Designing a nanobody against GrpE

The starting design is a nanobody that lies across a helical surface of GrpE from Bacillota and reaches the neighbouring strands with its CDR3 loop. All structures and outcomes here come from computer prediction, and none has been tested experimentally.

Target sequence: MKNDKNKKDEEVLSEESLDVTSDKGPDLEDAMDQVEDVEVVAETETETIEVVSLEKQLEQKEAELKEQVDRHHRTLAEFDNFRKRTLKEKDLMYEKGAKEILEVLLPIVDNFERAFDAVTDDHKEDSFVKGISMIYKQLVAALKEMGVEEIEALDQVFDPHLHHAVQHETSDDHDESIVAAVYQKGYKYKDSVLRYSMVKVVN

Starting nanobody: QVQLVESGGGLVQPGGSLRLSCAASRSTSKHQVMGWYRQAPGKERESVASHNPFMEDKYADSVKGRFTISRDNAKNTVYLQMNSLKPEDTAVYYCTTSGYSVRVRSWGQGTQVTVSS

In silico complex, binder last:
């Protein structure tokens, strides 16, 4: 606790020693005490002025420190937000690159399926057809493992977000548009459409 | 062109079994996808089972573990073995085929399956 008398040293205020000290002999503030009182009062006022100035400087330094700490925390938050955004952008670019590659593979899948439609029963000992079918199975499995799925279309209600109608026929029997044929299979990659199903619609 | 003839339907008690057959014409390739659909009264046709020579067989969730699709390539015939039949399985069962690239289903005439005590 501050000895509120006029004798505190500036250096005592700056140390971790929490001693509040004041030497108090049996002295009085009389005429000799007035000379000593004048010197003590002048020295005490000088020390008081210095203590007030240092307290103001301390308060200013504490405010500056708080501002720097706050700025530092904002910078760390901004850096963390930038890191999170950058990681998200990298993931999106990876997926975009994968999507572009997968789109190139889809016609190859189509060509396997066209070839299967052309296989005749004359190929009974078809080690070649079996070999090709094994490759096709492996390709489809790899696509599925990567998150590529066929868009189901045949006999489904037409959905313009998933299907592209290339042929349309009218019917008096239906209120809904139904997919009656699939001319080219559509695919999704995770949540993104790689290719619409190309379909015939009847309604 | 493609001709599909179903047989083996009939009346059976709950818990019973039936085996449906679908004979495909000789012009139908052994490599085509073949399958079974059913249509219960007042309901839309639904897929029951599908046999793809190049992929795994598929089944509707309602029939998994009870129904088995198989194919005899020499006879160009697809079978549906139906076990542990329930009243909910009562329907007309249709045999189907489709291609791989262009998917348009060809349908048989259907065979009635009735599960009733």
């Amino acid at each position: 606790m501050k000895n509120d008398k006029n004798k505190k040293d500036e250096e005592v205020l700056s140390e971790e020693s929490l001693d509040v000290t004041s030497d108090k002999g049996p002295d009085l503030e009389d005429a000799m005490d007035q000379v000593e009182d004048v010197e003590v009062v002048a020295e005490t006022e000088t020390e008081t002025i210095e203590v007030v100035s240092l307290e103001k400087q301390l308060e200013q330094k504490e405010a500056e420190l708080k501002e720097q700490v706050d700025r530092h925390h904002r910078t760390l938050a901004e850096f963390d937000n930038f890191r999170k955004r950058t990681l998200k952008e990298k993931d999106l670019m990876y997926e975009k690159g994968a999507k572009e590659i997968l789109e190139v593979l889809l016609p190859i899948v189509d060509n396997f399926e066209r070839a299967f439609d052309a296989v005749t029963d004359d190929h009974k000992e078809d080690s070649f057809v079996k070999g090709i079918s094994m490759i096709y199975k492996q390709l489809v499995a790899a696509l599925k493992e990567m998150g590529v799925e066929e868009i189901e279309a045949l006999d489904q209600v037409f959905d313009p977000h998933l299907h592209h109608a290339v042929q349309h026929e009218t019917s008096d029997d239906h209120d809904e548009s139904i997919v009656a044929a699939v001319y080219q299979k559509g695919y999704k990659y995770k949540d993104s459409v790689l290719r619409y199903s190309m379909v015939k619609v009847v309604n | 062109q493609v001709q599909l003839v179903e047989s083996g339907g009939g009346l059976v008690q709950p818990g019973g079994s039936l085996r449906l057959s679908c004979a495909a014409s000789r012009s139908t390739s052994k490599h085509q996808v073949m399958g079974w659909y059913r249509q219960a009264p007042g309901k839309e046709r639904e897929s029951v089972a599908s046999h793809n020579p190049f992929m795994e067989d598929k089944y509707a969730d309602s029939v998994k573990g009870r129904f088995t699709i198989s194919r005899d390539n020499a006879k160009n015939t697809v079978y549906l073995q139906m076990n542990s039949l329930k009243p909910e399985d009562t329907a007309v069962y249709y045999c189907t085929t489709s291609g791989y690239s262009v998917r348009v289903r060809s349908w048989g005439q259907g065979t009635q399956v009735t599960v009733s005590s």

Numbering runs sequentially along each chain and follows no antibody scheme. In the binder's CDR1, Lys30 and His31 rest on target loop residues near Val119 and Asp121. In CDR2, Phe54 covers target Phe116, Val129 and Ser133, while Met55 meets Tyr136, Lys137 and Val140. CDR3 runs from Tyr100 and Ser101, beside target Glu113 and Asp117, past the strand carrying Val182 and Tyr183, to Arg105 at target Leu154 and Asp155. Each design mutates the template, meaning the best design so far, and is compared with it.

With T28Y in CDR1 and Y100N in CDR3, predicted binding is greatly reduced. Binder Thr28 has no stable contact in the template, whereas Tyr100 packs against target Glu113 and Phe116 and bonds to Asp117 through its backbone. The variant has no reliable pose. A small polar asparagine may be a poor substitute for the ring, but either mutation could be responsible.

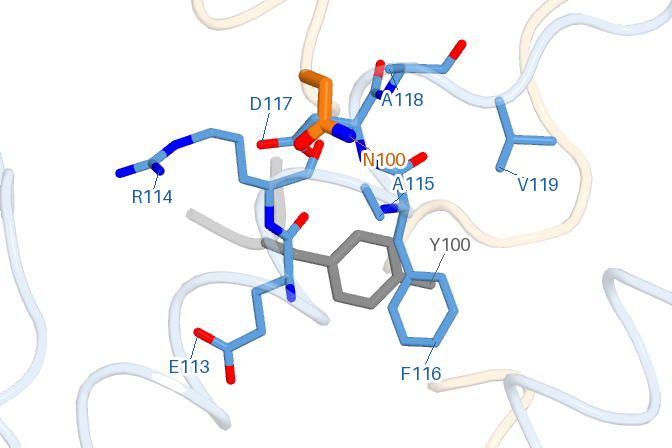
Y100N overlaid on the template's pose, with the old side chain in gray, the new one in orange and target residues, including Glu113, Phe116 and Asp117, in blue. Only one of the repeated predictions is pictured each time, with dashes for its possible hydrogen bonds; the text follows the consensus of the predictions, so the two can differ.

Y100E on its own is predicted to be strongly deleterious. Again the model cannot place the binder with confidence. The mutation removes the ring and brings a negative charge near target Glu113 and Asp117, so lost packing and repulsion probably both contribute.

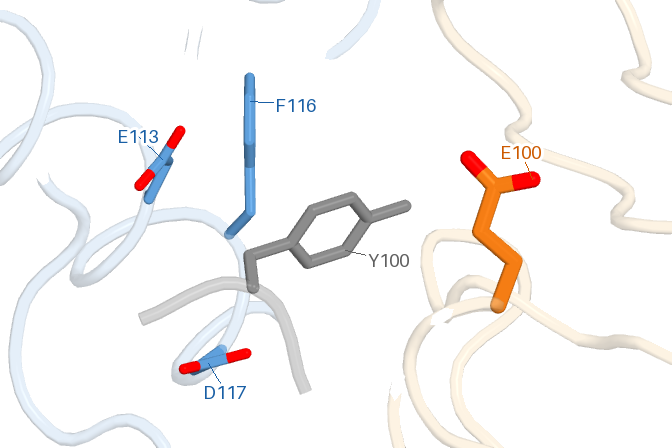
Y100E overlaid on the template's pose, near target Glu113, Phe116 and Asp117.

Pairing M55A in CDR2 with Y100F leaves predicted binding unchanged. Binder Ala55 gives up the methionine's contacts with target Tyr136, Lys137 and Val140. Phe100 keeps Glu113 and the backbone bond to Asp117, and trades Phe116 for Tyr136, while CDR1 contacts also shift. Neither the methionine nor the tyrosine hydroxyl seems essential, although the two effects could offset each other. The template stays.

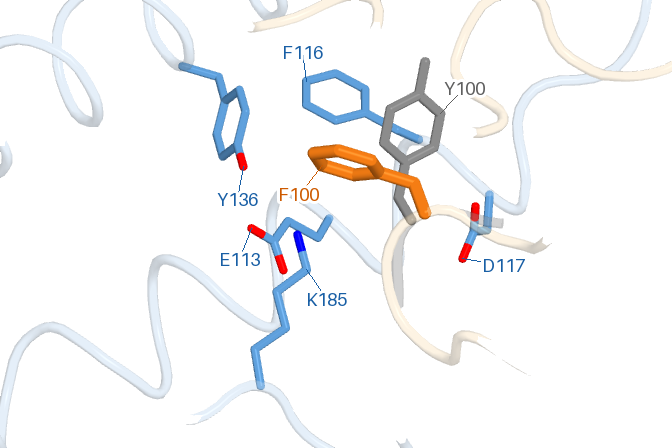
Y100F among target Glu113, Phe116, Asp117 and Tyr136.

R103Q, in CDR3, is predicted to strengthen binding. Binder Arg103 forms a salt bridge with target Glu150 but also lies against the positively charged Lys185. Gln103 keeps the backbone-to-backbone hydrogen bond with Val182 and now packs on that residue, and binder Tyr100 gains contact with target Tyr136. Relief from the like charge plausibly outweighs the lost salt bridge, a reminder to judge a charge by all its neighbours. This design becomes the template.

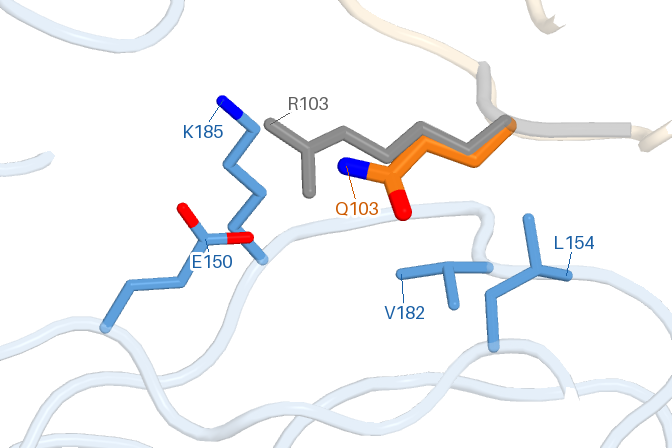
R103Q beside target Glu150, Val182 and Lys185.

R105M, further along CDR3, sharply reduces predicted binding. Binder Arg105 both packs on target Leu154 and forms a salt bridge with Asp155, and without it no dependable pose emerges. Methionine offers a long, flexible chain but no charge, which suggests that the salt bridge matters.

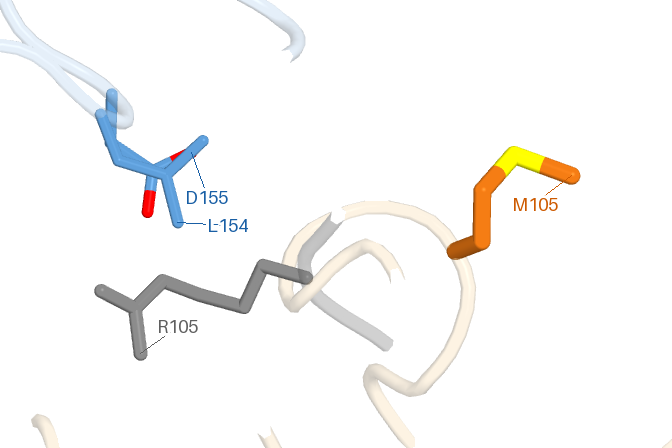
R105M overlaid on the template's pose, next to target Leu154 and Asp155.

The combination of Y100F and V102I is predicted to be neutral. Binder Phe100 reproduces the tyrosine's contacts with target Glu113, Tyr136 and Asp117, and Ile102 rests on Tyr183 as the valine does. Dropping a hydroxyl and adding a carbon leave the same partners in place, and neither mutation is kept.

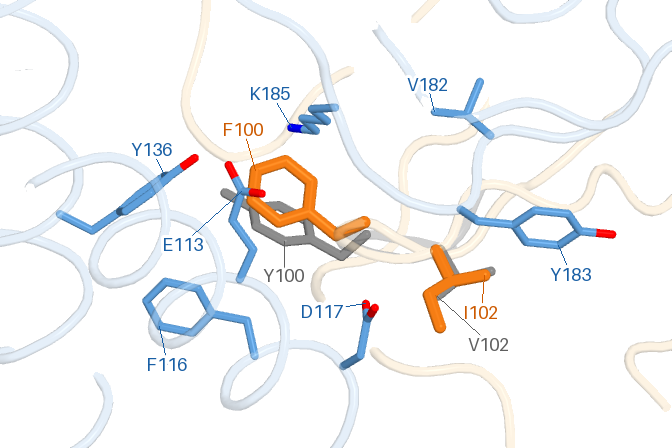
Y100F and V102I with target Glu113, Asp117, Tyr136 and Tyr183.

S29E in CDR1 together with R105F is predicted to weaken binding severely, and the pose becomes uncertain. Binder Ser29 only grazes target Asp121, though a glutamate there could repel it. Phe105 cannot pair with target Asp155. The effects are not separated, but the methionine result suggests that losing the arginine could be enough.

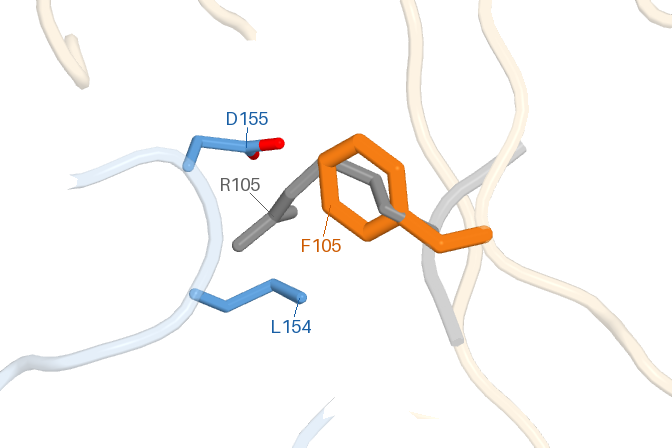
R105F overlaid on the template's pose, by target Leu154 and Asp155.

With S29D alone, predicted binding is essentially the same. The serine's faint contact with target Asp121 disappears, and binder Asp29 finds no lasting partner. Nearby, binder His31 leaves target Val119, while Gln32 gains hydrogen bonds to the Val119 backbone and to Lys124. The loop appears able to rearrange around an acid, and the template is retained.

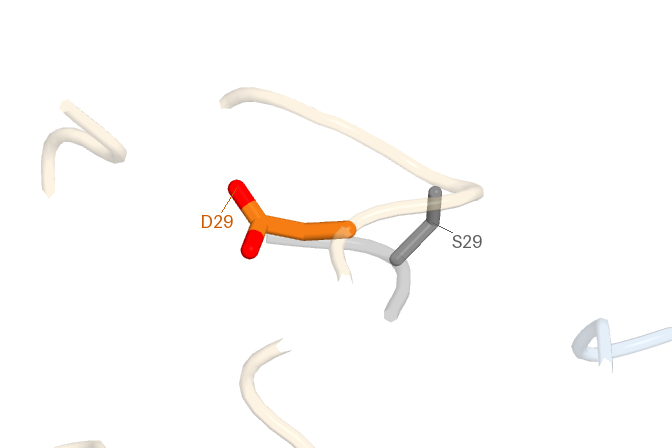
S29D, with the earlier binder laid onto the new pose and no target residue close enough to be drawn.

R105L brings a large reduction in predicted binding. Leucine might seem a natural partner for target Leu154, yet the complex cannot be modelled with confidence. Hydrophobic packing apparently does not replace the arginine's pairing with Asp155.

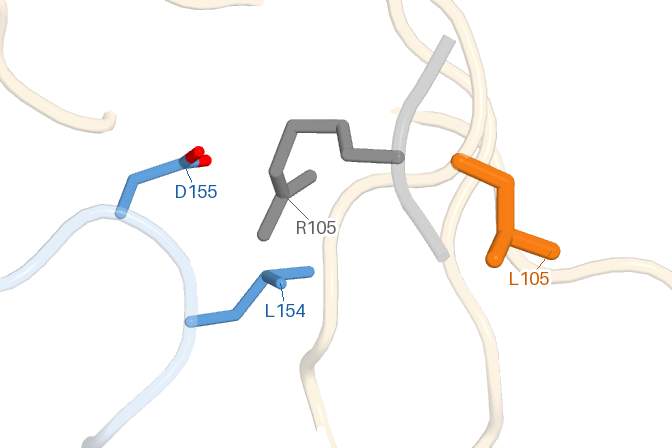
R105L overlaid on the template's pose, alongside target Leu154 and Asp155.

E56P in CDR2 with V102F in CDR3 is predicted to be highly deleterious. Binder Glu56 has no regular contact, Val102 sits on target Tyr183, and the variant yields no trustworthy pose. Proline could distort CDR2, or phenylalanine could be too bulky beside the target's strands. This design cannot distinguish the two.

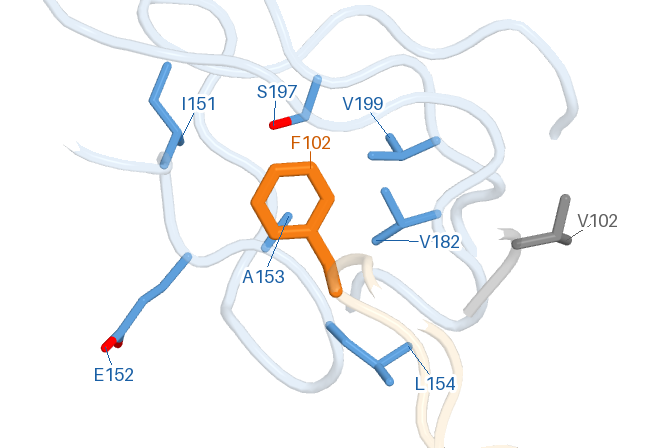
V102F overlaid on the template's pose, near target Leu154, Val182 and Val199.

When G99Y and R105N are made together in CDR3, predicted binding falls steeply. Binder Gly99 just brushes target Asp117, so a tyrosine may crowd that spot, while Asn105 is too short and uncharged to mimic the arginine at Asp155. With no credible pose, the share of each remains unknown.

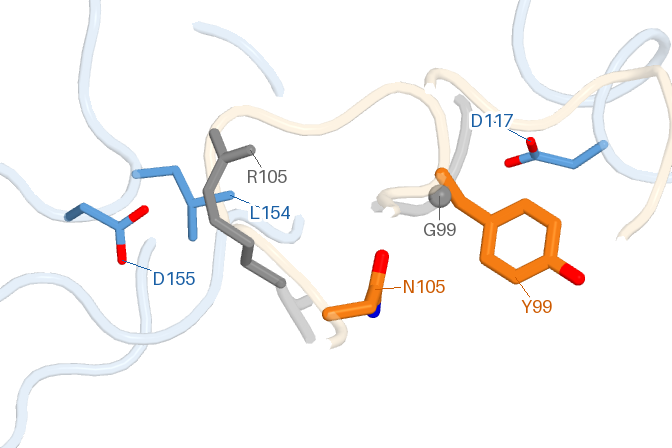
G99Y and R105N overlaid on the template's pose, with target Asp117, Leu154 and Asp155.

R105S by itself is predicted to weaken binding greatly, again without a settled pose. Serine supplies neither the reach to target Leu154 nor a charge for Asp155. Hydrophobic and polar replacements now share an outcome, and the simplest inference is that this position needs its positive charge.

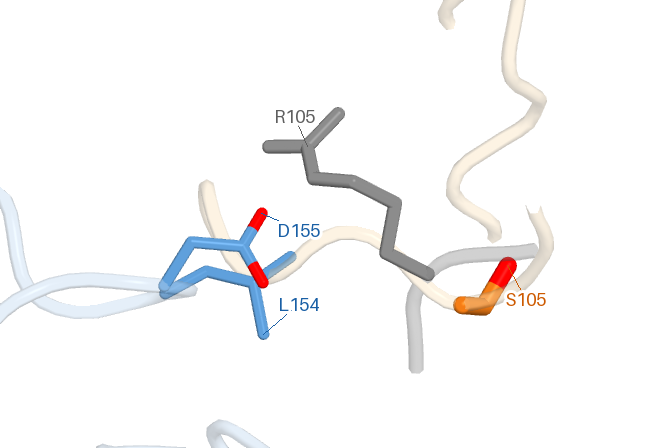
R105S overlaid on the template's pose, near target Leu154 and Asp155.

For G99E with Y100K, predicted binding is reduced. Binder Glu99 presses on target Asp117, placing acid beside acid. Lys100 keeps Glu113 and the backbone bond to Asp117, but loses Tyr136 and approaches target Lys185. Each mutation introduces a like-charge pair, and either may be costly. Position 100 has both acidic and basic neighbours, which may explain why neither charge has helped there.

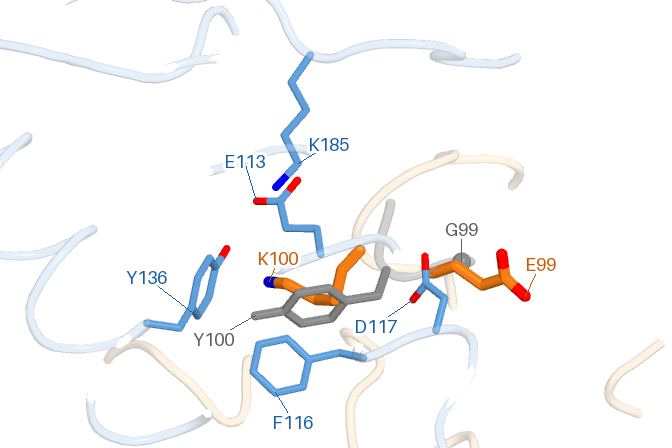
G99E and Y100K among target Glu113, Asp117, Tyr136 and Lys185.

K30M and H31S, both in CDR1, are together predicted to be beneficial. In the template, binder Lys30 hardly reaches target Asp121, and His31 leans on Val119. Met30 now packs among target Phe116, Val119, Val129 and Lys124, and its backbone bonds to Val119 and Asp121. Ser31 touches Phe116 and hydrogen bonds to Asp117, while binder Thr28 and Ser29 gain bonds of their own. The loop seems to settle around a methionine in a hydrophobic patch, though the credit belongs to the pair. Both mutations enter the template.

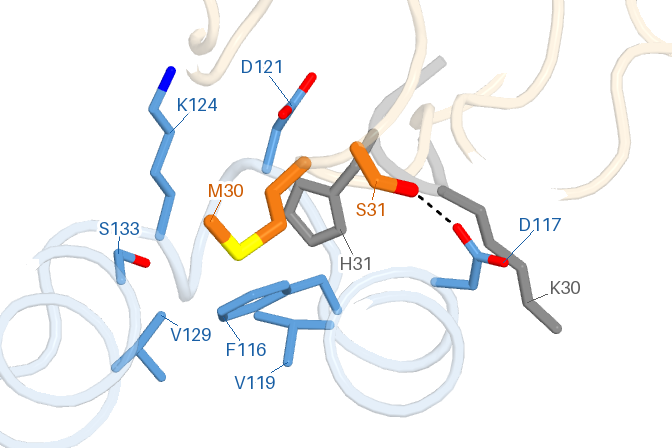
K30M and H31S near target Phe116, Asp117, Val119, Lys124 and Val129, with the earlier binder laid onto the new pose.

Y100W makes no real difference to predicted binding. Binder Trp100 still packs on target Glu113, hydrogen bonds to Tyr136 and makes a backbone bond to Lys185. Elsewhere, binder Met55 loses target Val140, and binder Lys58 loses a salt bridge with Glu152. The larger ring seems to fit with no net gain, so it is not carried forward.

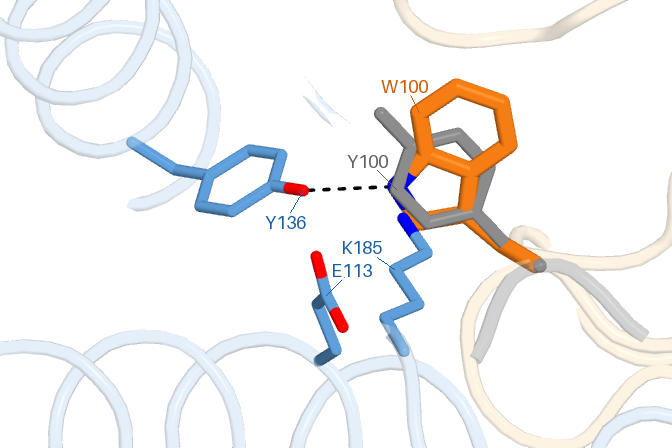
Y100W with target Glu113, Tyr136 and Lys185.

F54M, in CDR2, is predicted to weaken binding. Binder Phe54 lies against target Phe116, Tyr136 and Lys137. Met54 keeps the first two and exchanges Lys137 for Ser133, and binder Ser29 loses its hydrogen bonds to the target backbone. A rigid ring probably fits between the two target aromatics better than a flexible chain does.

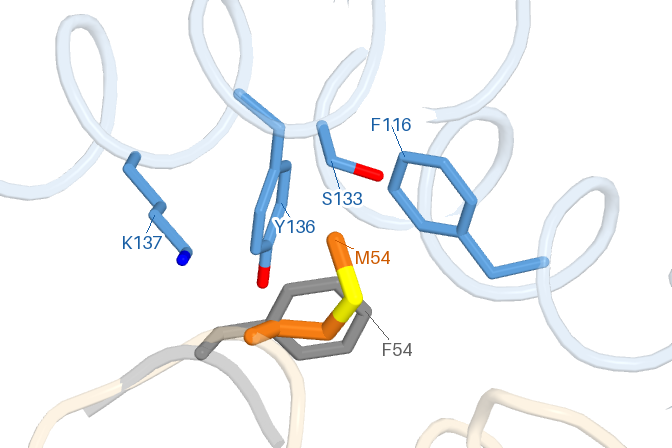
F54M among target Phe116, Ser133, Tyr136 and Lys137.

With S98Y and Y100L in CDR3, predicted binding is improved. Binder Ser98 scarcely meets target Leu154, whereas Tyr98 packs against it. Leu100 preserves the contacts with Glu113 and Tyr136, so an aromatic ring appears unnecessary there. Added coverage of Leu154 is a plausible cause, but neither mutation is tested alone. Binder Ser29 loses the same bonds as in the previous design, so that loss need not be harmful. This design is the new template.

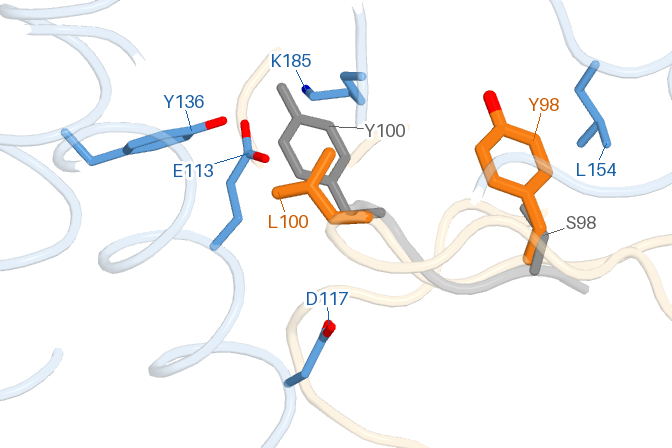
S98Y and Y100L with target Glu113, Tyr136 and Leu154.

E56D combined with V102I is predicted to be neutral. Neither acid at binder position 56 engages the target consistently. Ile102 only skims target Asp117, Val182 and Tyr183, where the valine packs on Tyr183, and binder Met30 loses its backbone bond to Asp121. These small losses do not show in the outcome, and the template stands.

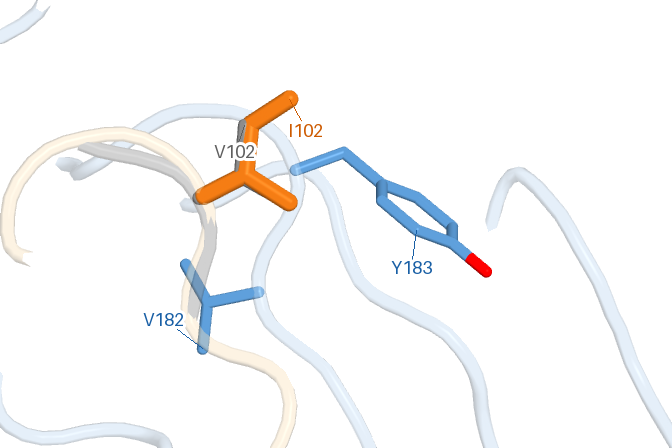
V102I beside target Val182 and Tyr183.

The best design overall carries K30M, H31S, S98Y, Y100L and R103Q. Its predicted binding is much improved over the start, although the modelled interface is only moderately confident. In this model, binder Gln103 also hydrogen bonds to target Glu150, and framework Arg71 forms a salt bridge with target Asp121.

Final nanobody: QVQLVESGGGLVQPGGSLRLSCAASRSTSMSQVMGWYRQAPGKERESVASHNPFMEDKYADSVKGRFTISRDNAKNTVYLQMNSLKPEDTAVYYCTTYGLSVQVRSWGQGTQVTVSS

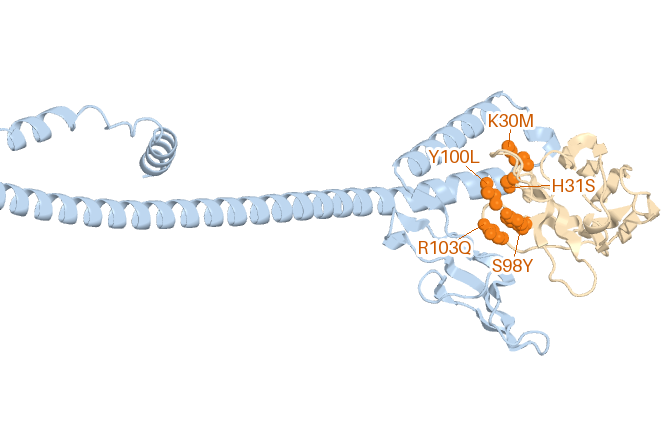
The whole final complex, with the target in pale blue, the binder in pale orange and side chains that differ from the start as orange spheres.

The predictions favor a binder that covers GrpE's hydrophobic patches and places its charges selectively. They most clearly favor arginine at binder position 105, against target Leu154 and Asp155. Position 54 prefers phenylalanine to methionine between target Phe116 and Tyr136. Position 100 accepts an aromatic or leucine, the latter seen together with Tyr98 on target Leu154. In CDR1, the favored pair is Met30, in the patch around target Val119 and Val129, with a small Ser31 bonding to Asp117. Position 103 does better with neutral glutamine along target Val182, and position 102 accepts valine or isoleucine.

The predictions argue against replacing Arg105 with an uncharged residue, putting an acid at position 100, or setting a positive charge next to target Lys185. An acid at binder position 99, asparagine at 100, proline at 56 and phenylalanine at 102 also call for caution, though each is seen only alongside another mutation.